Interviewer: What stands out on this target's surface?

Designer: A phenylalanine, held in a loop among glycines. Large aromatic side chains are usually buried, so an exposed one offers a binder a broad greasy surface. The target is a PRC-barrel domain-containing protein from Bradyrhizobium. The structures and the binding outcomes in this conversation are all computational predictions, not measurements.

Interviewer: Here are the two chains, each numbered from its first residue, the binder being a nanobody.

Target sequence: MMVKATTGPHQLIASDHVVGMAVRRPNGAVLGHIEWLMIDKASGKVLNAVLSVGGFLGSRTNLIPLPWGRLRYNPKHDSYELDIEDDELRRAPSFRADEDFDWSDRTQEAALHRFHGVAPYWEGA

Starting binder sequence: QVQLQESGGGLVQAGGSLRLSCTTSGLNFLEYGLSWFRQAPGEEREFVGAIPSSPGLTDYADSVKGRFTISRDNAKNTFYLQMNSLKTEDTAVYYCAAQDLALLYKGKEDVYWGQGTQVTVSS

Designer: That phenylalanine is the target's F56, with L57 beside it. In the starting model, the binder's A50, P52, L101 and L104 cover F56, while S35, F37, Q99 and V111 meet L57. Around this greasy center, the binder's E31 pairs with the target's R24, and its D59 with R60.

Interviewer: Start with P52I. What does P52 do?

Designer: It sits in CDR2, against the target's F56. The edit comes out level with the start, so the start remains the running best. I52 reaches V53 and G54 as well as F56, but S53 and S54 each lose a hydrogen bond and the binder's L57 leaves V53. Those losses may offset the extra greasy contact.

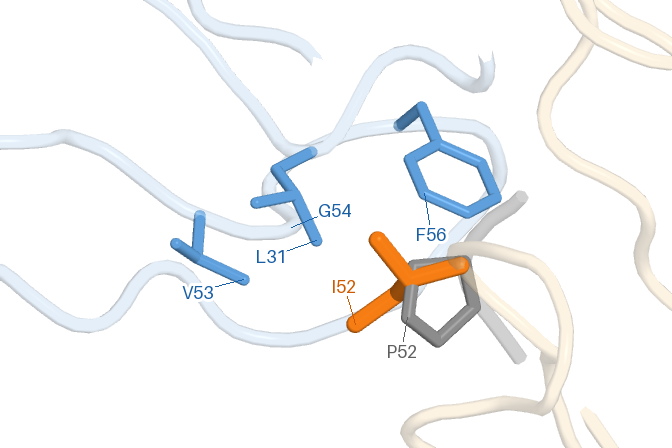
P52I, with the old side chain in gray, the new one in orange and the target's L31, V53, G54 and F56 in blue. Throughout, dashed lines are the polar contacts of just the one model drawn; only those that persist from model to model count as bonds in the text.

Interviewer: Next is Y105W, in CDR3.

Designer: Y105 lies against the target's V30, G32 and H33, and its side chain hydrogen-bonds to the backbone of G54. By the model, the swap makes no real difference, and Y105 stays. W105 keeps only H33, while D62 gains a salt bridge with the target's R60. One aromatic seems able to stand in for another here.

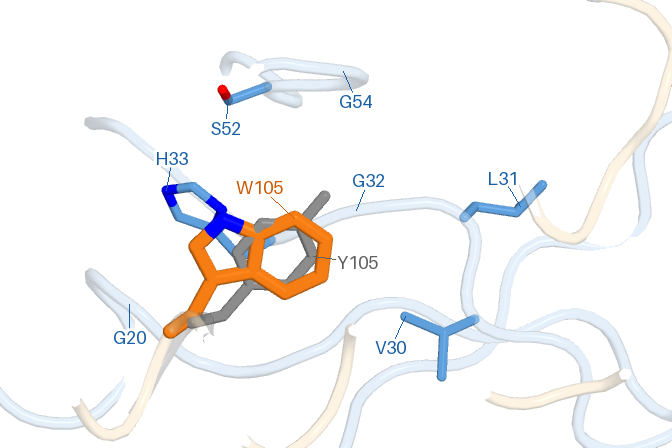
Y105W beside the target's G20, V30, L31, G32, H33, S52 and G54.

Interviewer: P55A trims a CDR2 proline. What is P55 touching?

Designer: Only the edge of the target's D86. The edit is predicted to bind about as tightly as the running best, which is kept. A55 has the same marginal contact, so little was at stake. Q99 gains a hydrogen bond to the backbone of the target's L57, with no visible payoff.

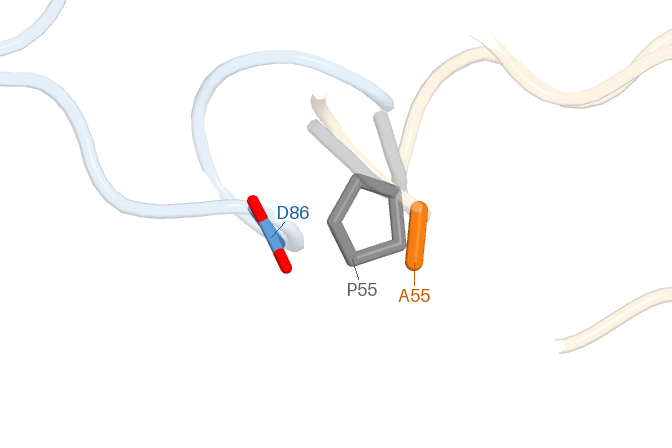
P55A next to the target's D86.

Interviewer: V111W puts a much larger side chain late in CDR3. What does V111 contact?

Designer: The target's L57. The edit is predicted to diminish binding, plainly though not drastically, so it is dropped. W111 still meets L57, and nearby A97 and Q99 even gain contacts with that leucine. The contacts don't explain the loss; tryptophan's bulk may simply fit poorly.

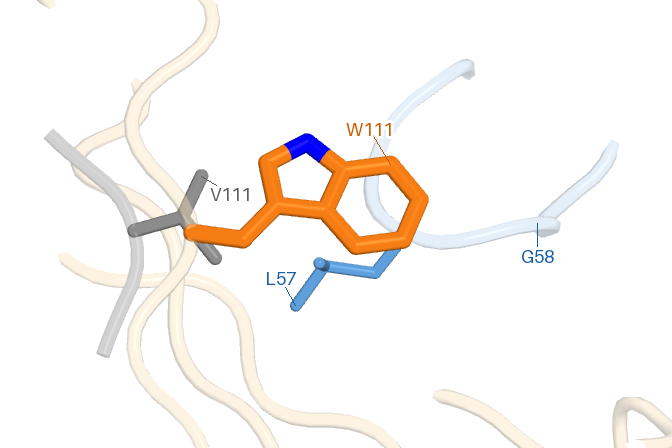
V111W by the target's L57 and G58.

Interviewer: Q99E swaps a neutral side chain for a negative one. Where does Q99 sit?

Designer: In CDR3, against the target's L57. The design holds even with the running best and isn't carried forward. E99 stays on L57 and adds a side-chain hydrogen bond to its backbone. The added charge has no positive partner on the target in the model, which may be why nothing is gained.

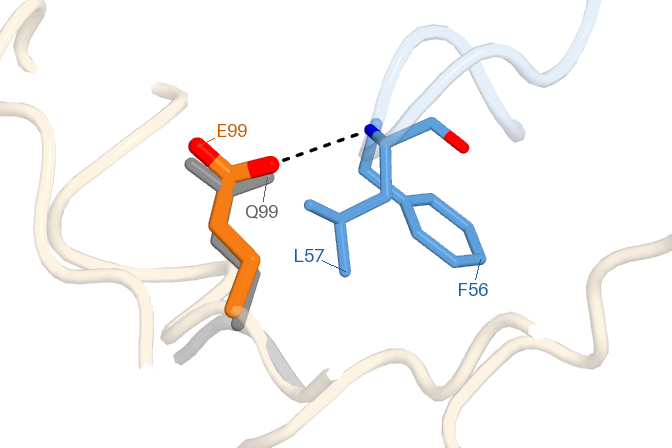
Q99E facing the target's F56 and L57.

Interviewer: L104K puts a positive charge where CDR3 has a leucine on F56.

Designer: Binding is predicted to be essentially unchanged, and L104 stays. K104 still lies along F56, and its side chain hydrogen-bonds to the backbone of G55. E31, meanwhile, loses its contact with the target's V30. Lysine's long carbon chain can cover an aromatic ring, which may make up for the lost leucine.

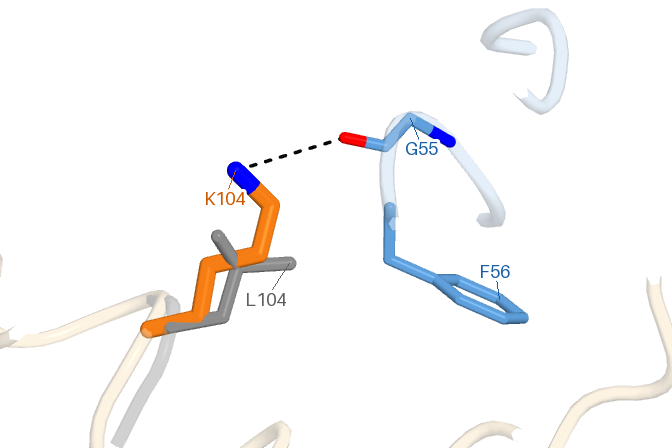
L104K with the target's G55 and F56.

Interviewer: Back to position 99, with a greasy side chain: Q99I.

Designer: Q99 touches the target's L57 and nothing else. This edit also leaves the prediction where it was, and the running best stands. I99 spreads over both F56 and L57. So polar, charged and greasy side chains all score alike here, and the position appears tolerant.

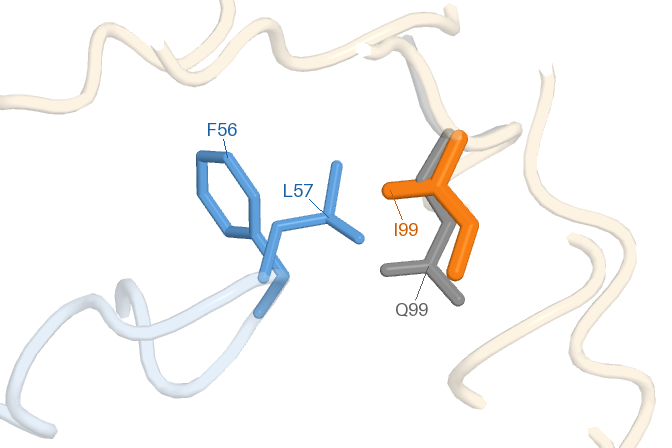
Q99I against the target's F56 and L57.

Interviewer: S54G removes a side chain altogether. What does S54 hold?

Designer: It is a CDR2 serine that hydrogen-bonds to the target's R25 and D86. Even so, the model sees no meaningful change, and S54 is retained. The binder's G54 only grazes A29 and V30, while the backbone of P55 picks up a hydrogen bond to R25. That replacement may cover part of the loss.

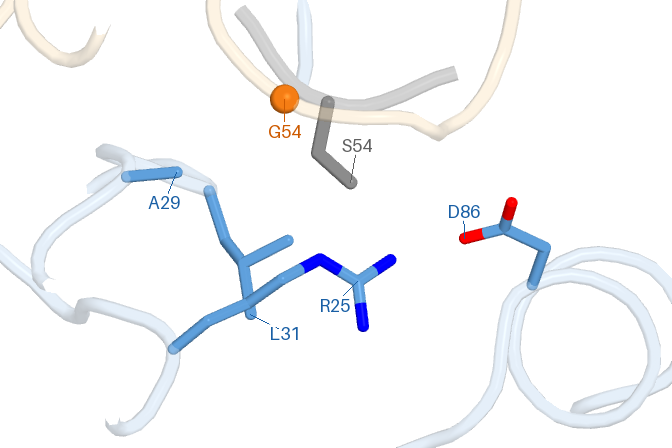
S54G near the target's R25, A29, L31 and D86.

Interviewer: L57I, then, on the binder's own L57.

Designer: That is a CDR2 leucine resting on the target's V53. The outcome is a tie, so the running best doesn't move. I57 shifts to the target's L89, trading one greasy neighbor for another, which fits the lack of change.

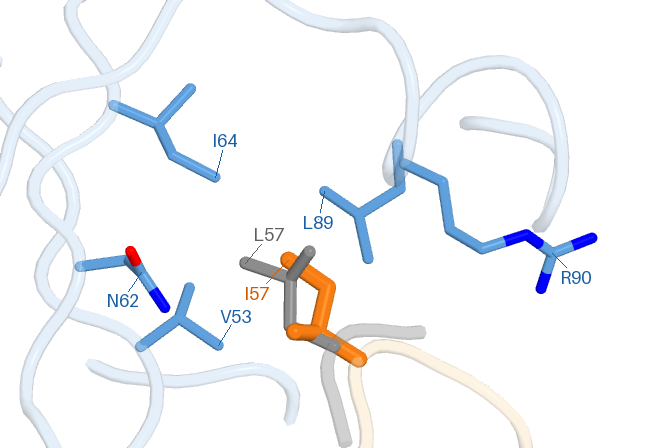
L57I in the binder, with the target's V53, N62, I64, L89 and R90.

Interviewer: Y105F takes just the hydroxyl off Y105. Does the hydrogen bond to G54 matter?

Designer: Apparently not much: the design is computed to be neither favorable nor unfavorable, and Y105 stays. F105 loses that bond and sits on G20 and H33. W105 lost it too, at no clear cost, so the aromatic ring may count for more than the hydroxyl.

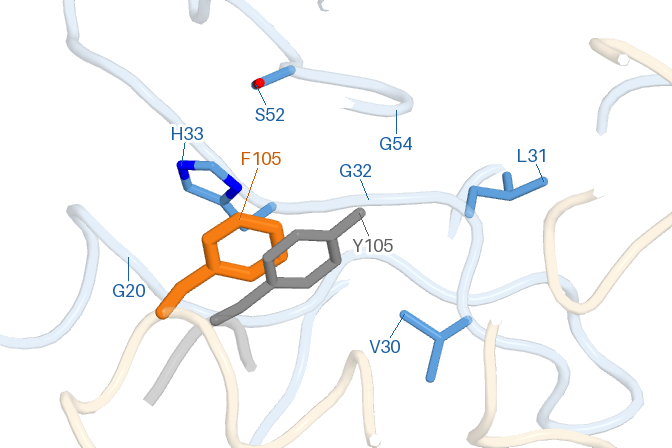
Y105F among the target's G20, V30, L31, G32, H33, S52 and G54.

Interviewer: A102I enlarges a small CDR3 residue. What does A102 reach?

Designer: Very little, just the fringes of the target's R24 and V30. The edit is predicted to boost binding by a clear step, and it becomes the running best. I102 now sits firmly on V30. Q99 also gains a hydrogen bond to the backbone of L57, and S53 a contact with A29. The likely reason is that a larger greasy side chain covers a greasy valine that alanine was too short to use.

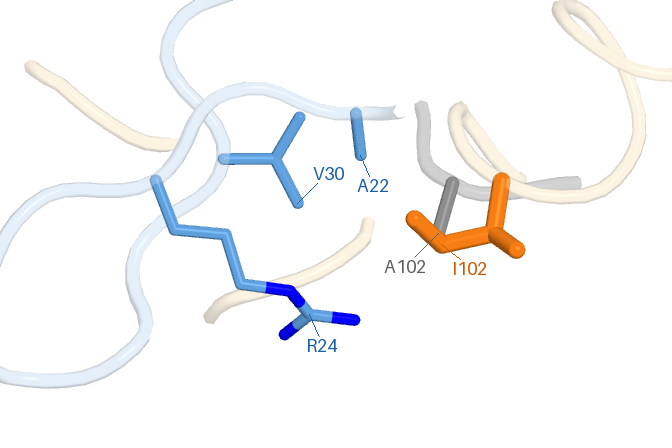
A102I over the target's A22, R24 and V30.

Interviewer: P52I returns, this time with I102 in place. P52 is still on F56?

Designer: Yes, and only there. This time the edit is computed to be favorable, again by a clear step, and the running best now carries both I102 and I52. I52 makes the same contacts as before, with V53, G54 and F56. What differs is its surroundings: S53 now hydrogen-bonds to both R25 and D86, though it gives up A29 and the backbone of V30. That new pairing may be what lets the greasy contact pay, but the model doesn't prove it.

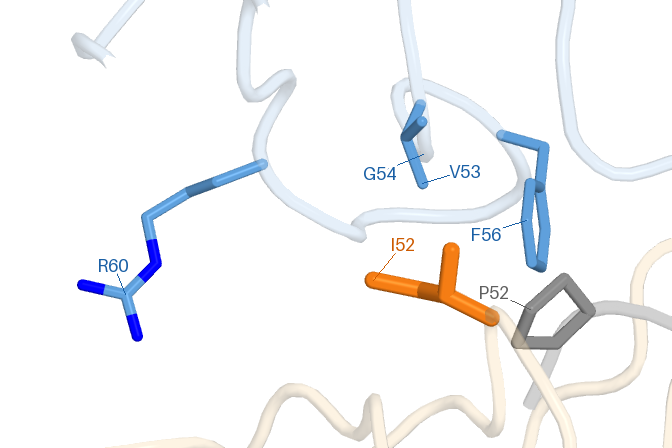
P52I in the A102I background, with the target's V53, G54, F56 and R60.

Interviewer: E31D keeps the charge but shortens the side chain. What is E31 doing?

Designer: From CDR1, it forms a salt bridge with the target's R24 and lies against V30. The edit makes no clear difference, so E31 remains. D31 keeps the salt bridge but loses V30, as expected of a shorter side chain. The surviving charge pair probably explains the tie.

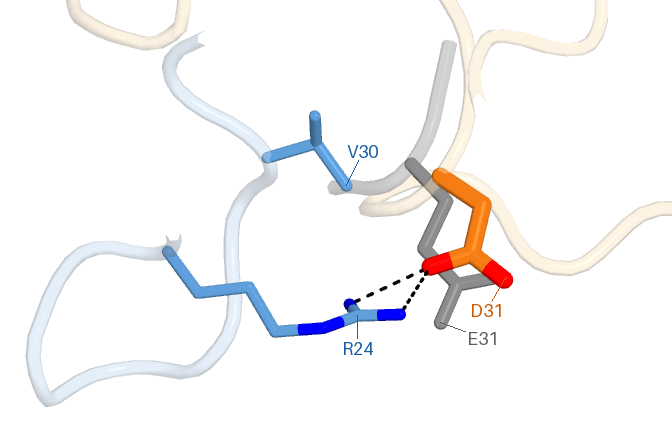
E31D with the target's R24 and V30.

Interviewer: L101F places an aromatic in the middle of CDR3. What does L101 touch?

Designer: The target's V30 and F56. The design is predicted to bind more weakly, by a plain margin, and L101 is kept. F101 touches the same two residues, but E31 leaves V30, and S53 and Q99 each lose a hydrogen bond. New polar contacts to D86 and R60 don't make up for it. The bulkier ring may be disturbing its neighbors.

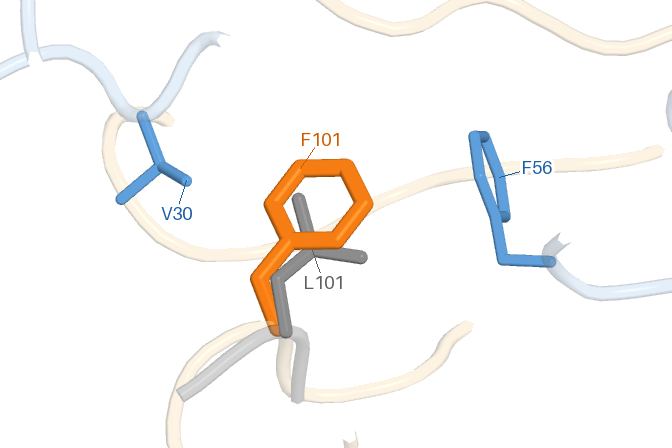
L101F against the target's V30 and F56.

Interviewer: S35R is a big jump in size and charge. What is S35's job?

Designer: It is a small CDR1 serine that sits on the target's L57 and hydrogen-bonds to its backbone. The edit is much less likely to bind, by the model, the heaviest loss so far, and it is discarded. R35 turns to F56 and the backbone there, while F37 and F47 both come away from L57. A long, charged side chain probably doesn't suit such a tight, greasy spot.

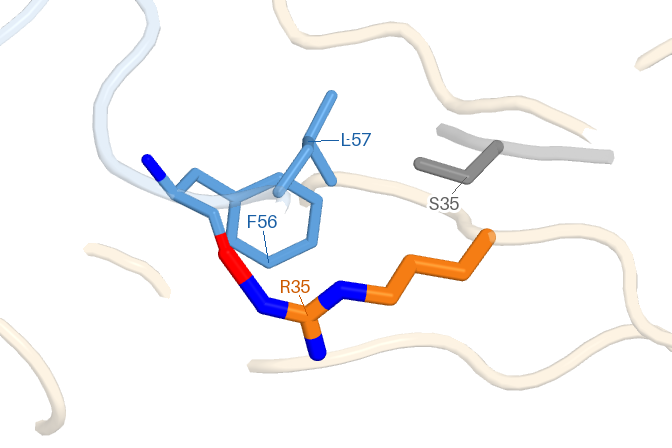
S35R by the target's F56 and L57.

Interviewer: L34F, right beside it?

Designer: L34 makes only fleeting contact with F56. The prediction stays flat, and L34 is kept. F34 is just as marginal, so there is little here for a larger ring to improve.

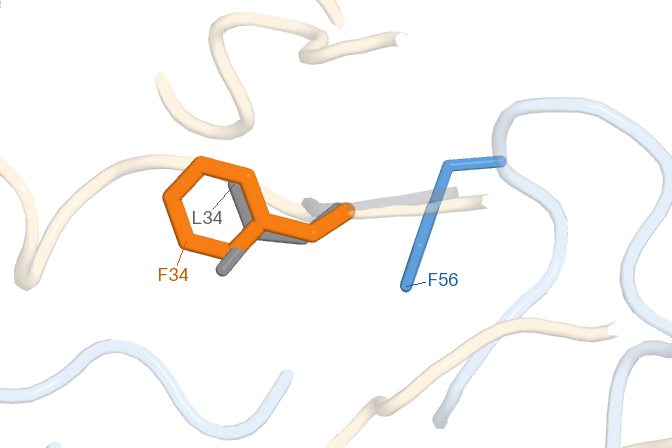
L34F near the target's F56.

Interviewer: D100N removes a negative charge from CDR3. Does D100 touch the target?

Designer: Not steadily. The design ranks level with the running best, which stays. N100 has no lasting contact either. Elsewhere S53 loses its bond to D86 and the backbone of Y60 gains one to R60, perhaps a rough balance.

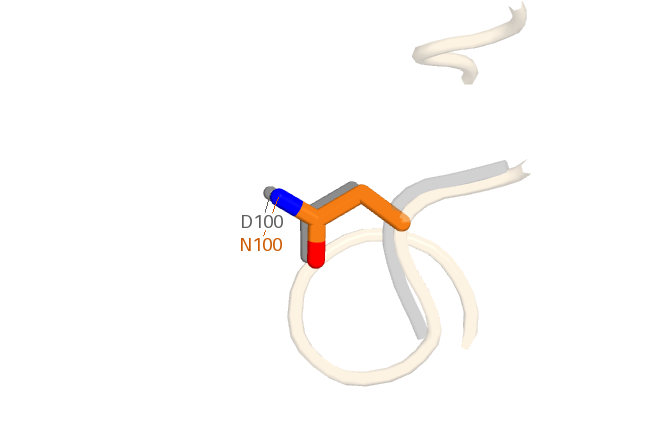
D100N, with no target residue close enough to be drawn.

Interviewer: And L30F, in CDR1?

Designer: L30 covers the target's G28 and A29 and shares a backbone hydrogen bond with V30. Again there is no real change, and L30 stays. F30 keeps all that and adds N27. The extra contact is with a polar residue, which may be why it earns so little.

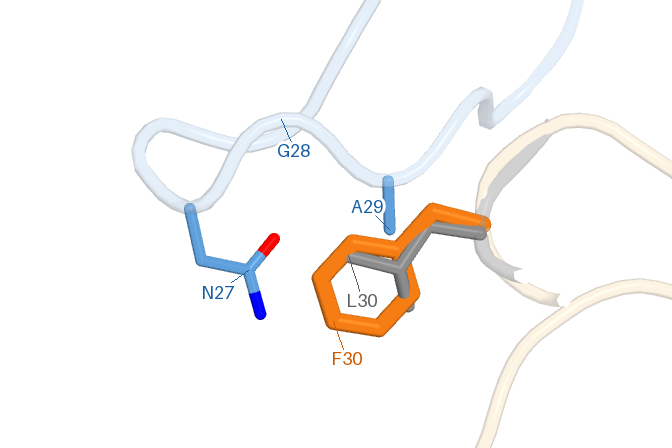
L30F beside the target's N27, G28 and A29.

Interviewer: Which design finishes on top?

Designer: The one carrying A102I and P52I. It is predicted to bind far more tightly than the start, and its modelled interface is confident.

Final binder sequence: QVQLQESGGGLVQAGGSLRLSCTTSGLNFLEYGLSWFRQAPGEEREFVGAIISSPGLTDYADSVKGRFTISRDNAKNTFYLQMNSLKTEDTAVYYCAAQDLILLYKGKEDVYWGQGTQVTVSS

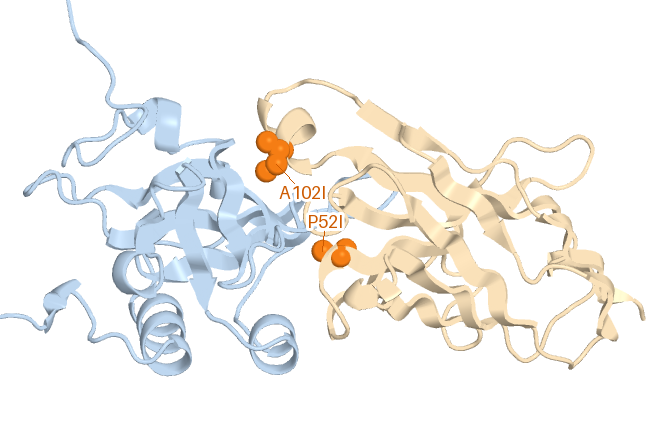
The whole final complex, with the target in pale blue, the binder in pale orange and the side chains that differ from the start as orange spheres.

Interviewer: So what does this target want from a binder?

Designer: The predictions favor a greasy center with charges at its rim. Over the target's V30, they favor a branched, greasy side chain at position 102 rather than alanine. Isoleucine at 52, reaching V53, G54 and F56, is favored only once I102 is present; alone, it changes nothing. Leucine is preferred to phenylalanine at 101, and valine to tryptophan at 111, so more bulk isn't automatically better around F56 and L57. Position 35 should stay small, and a long charged side chain there is the clearest thing to avoid.

Interviewer: And the polar contacts?

Designer: An acid at 31 suits R24, and aspartate works about as well as glutamate. D59 pairs with R60 in the starting and final models, though no edit tests it. Position 105 accepts any of the three aromatics tried, while 99 takes polar, charged or greasy side chains alike. A new hydrogen bond or contact isn't a gain in itself: several edits here add one and leave the prediction unmoved.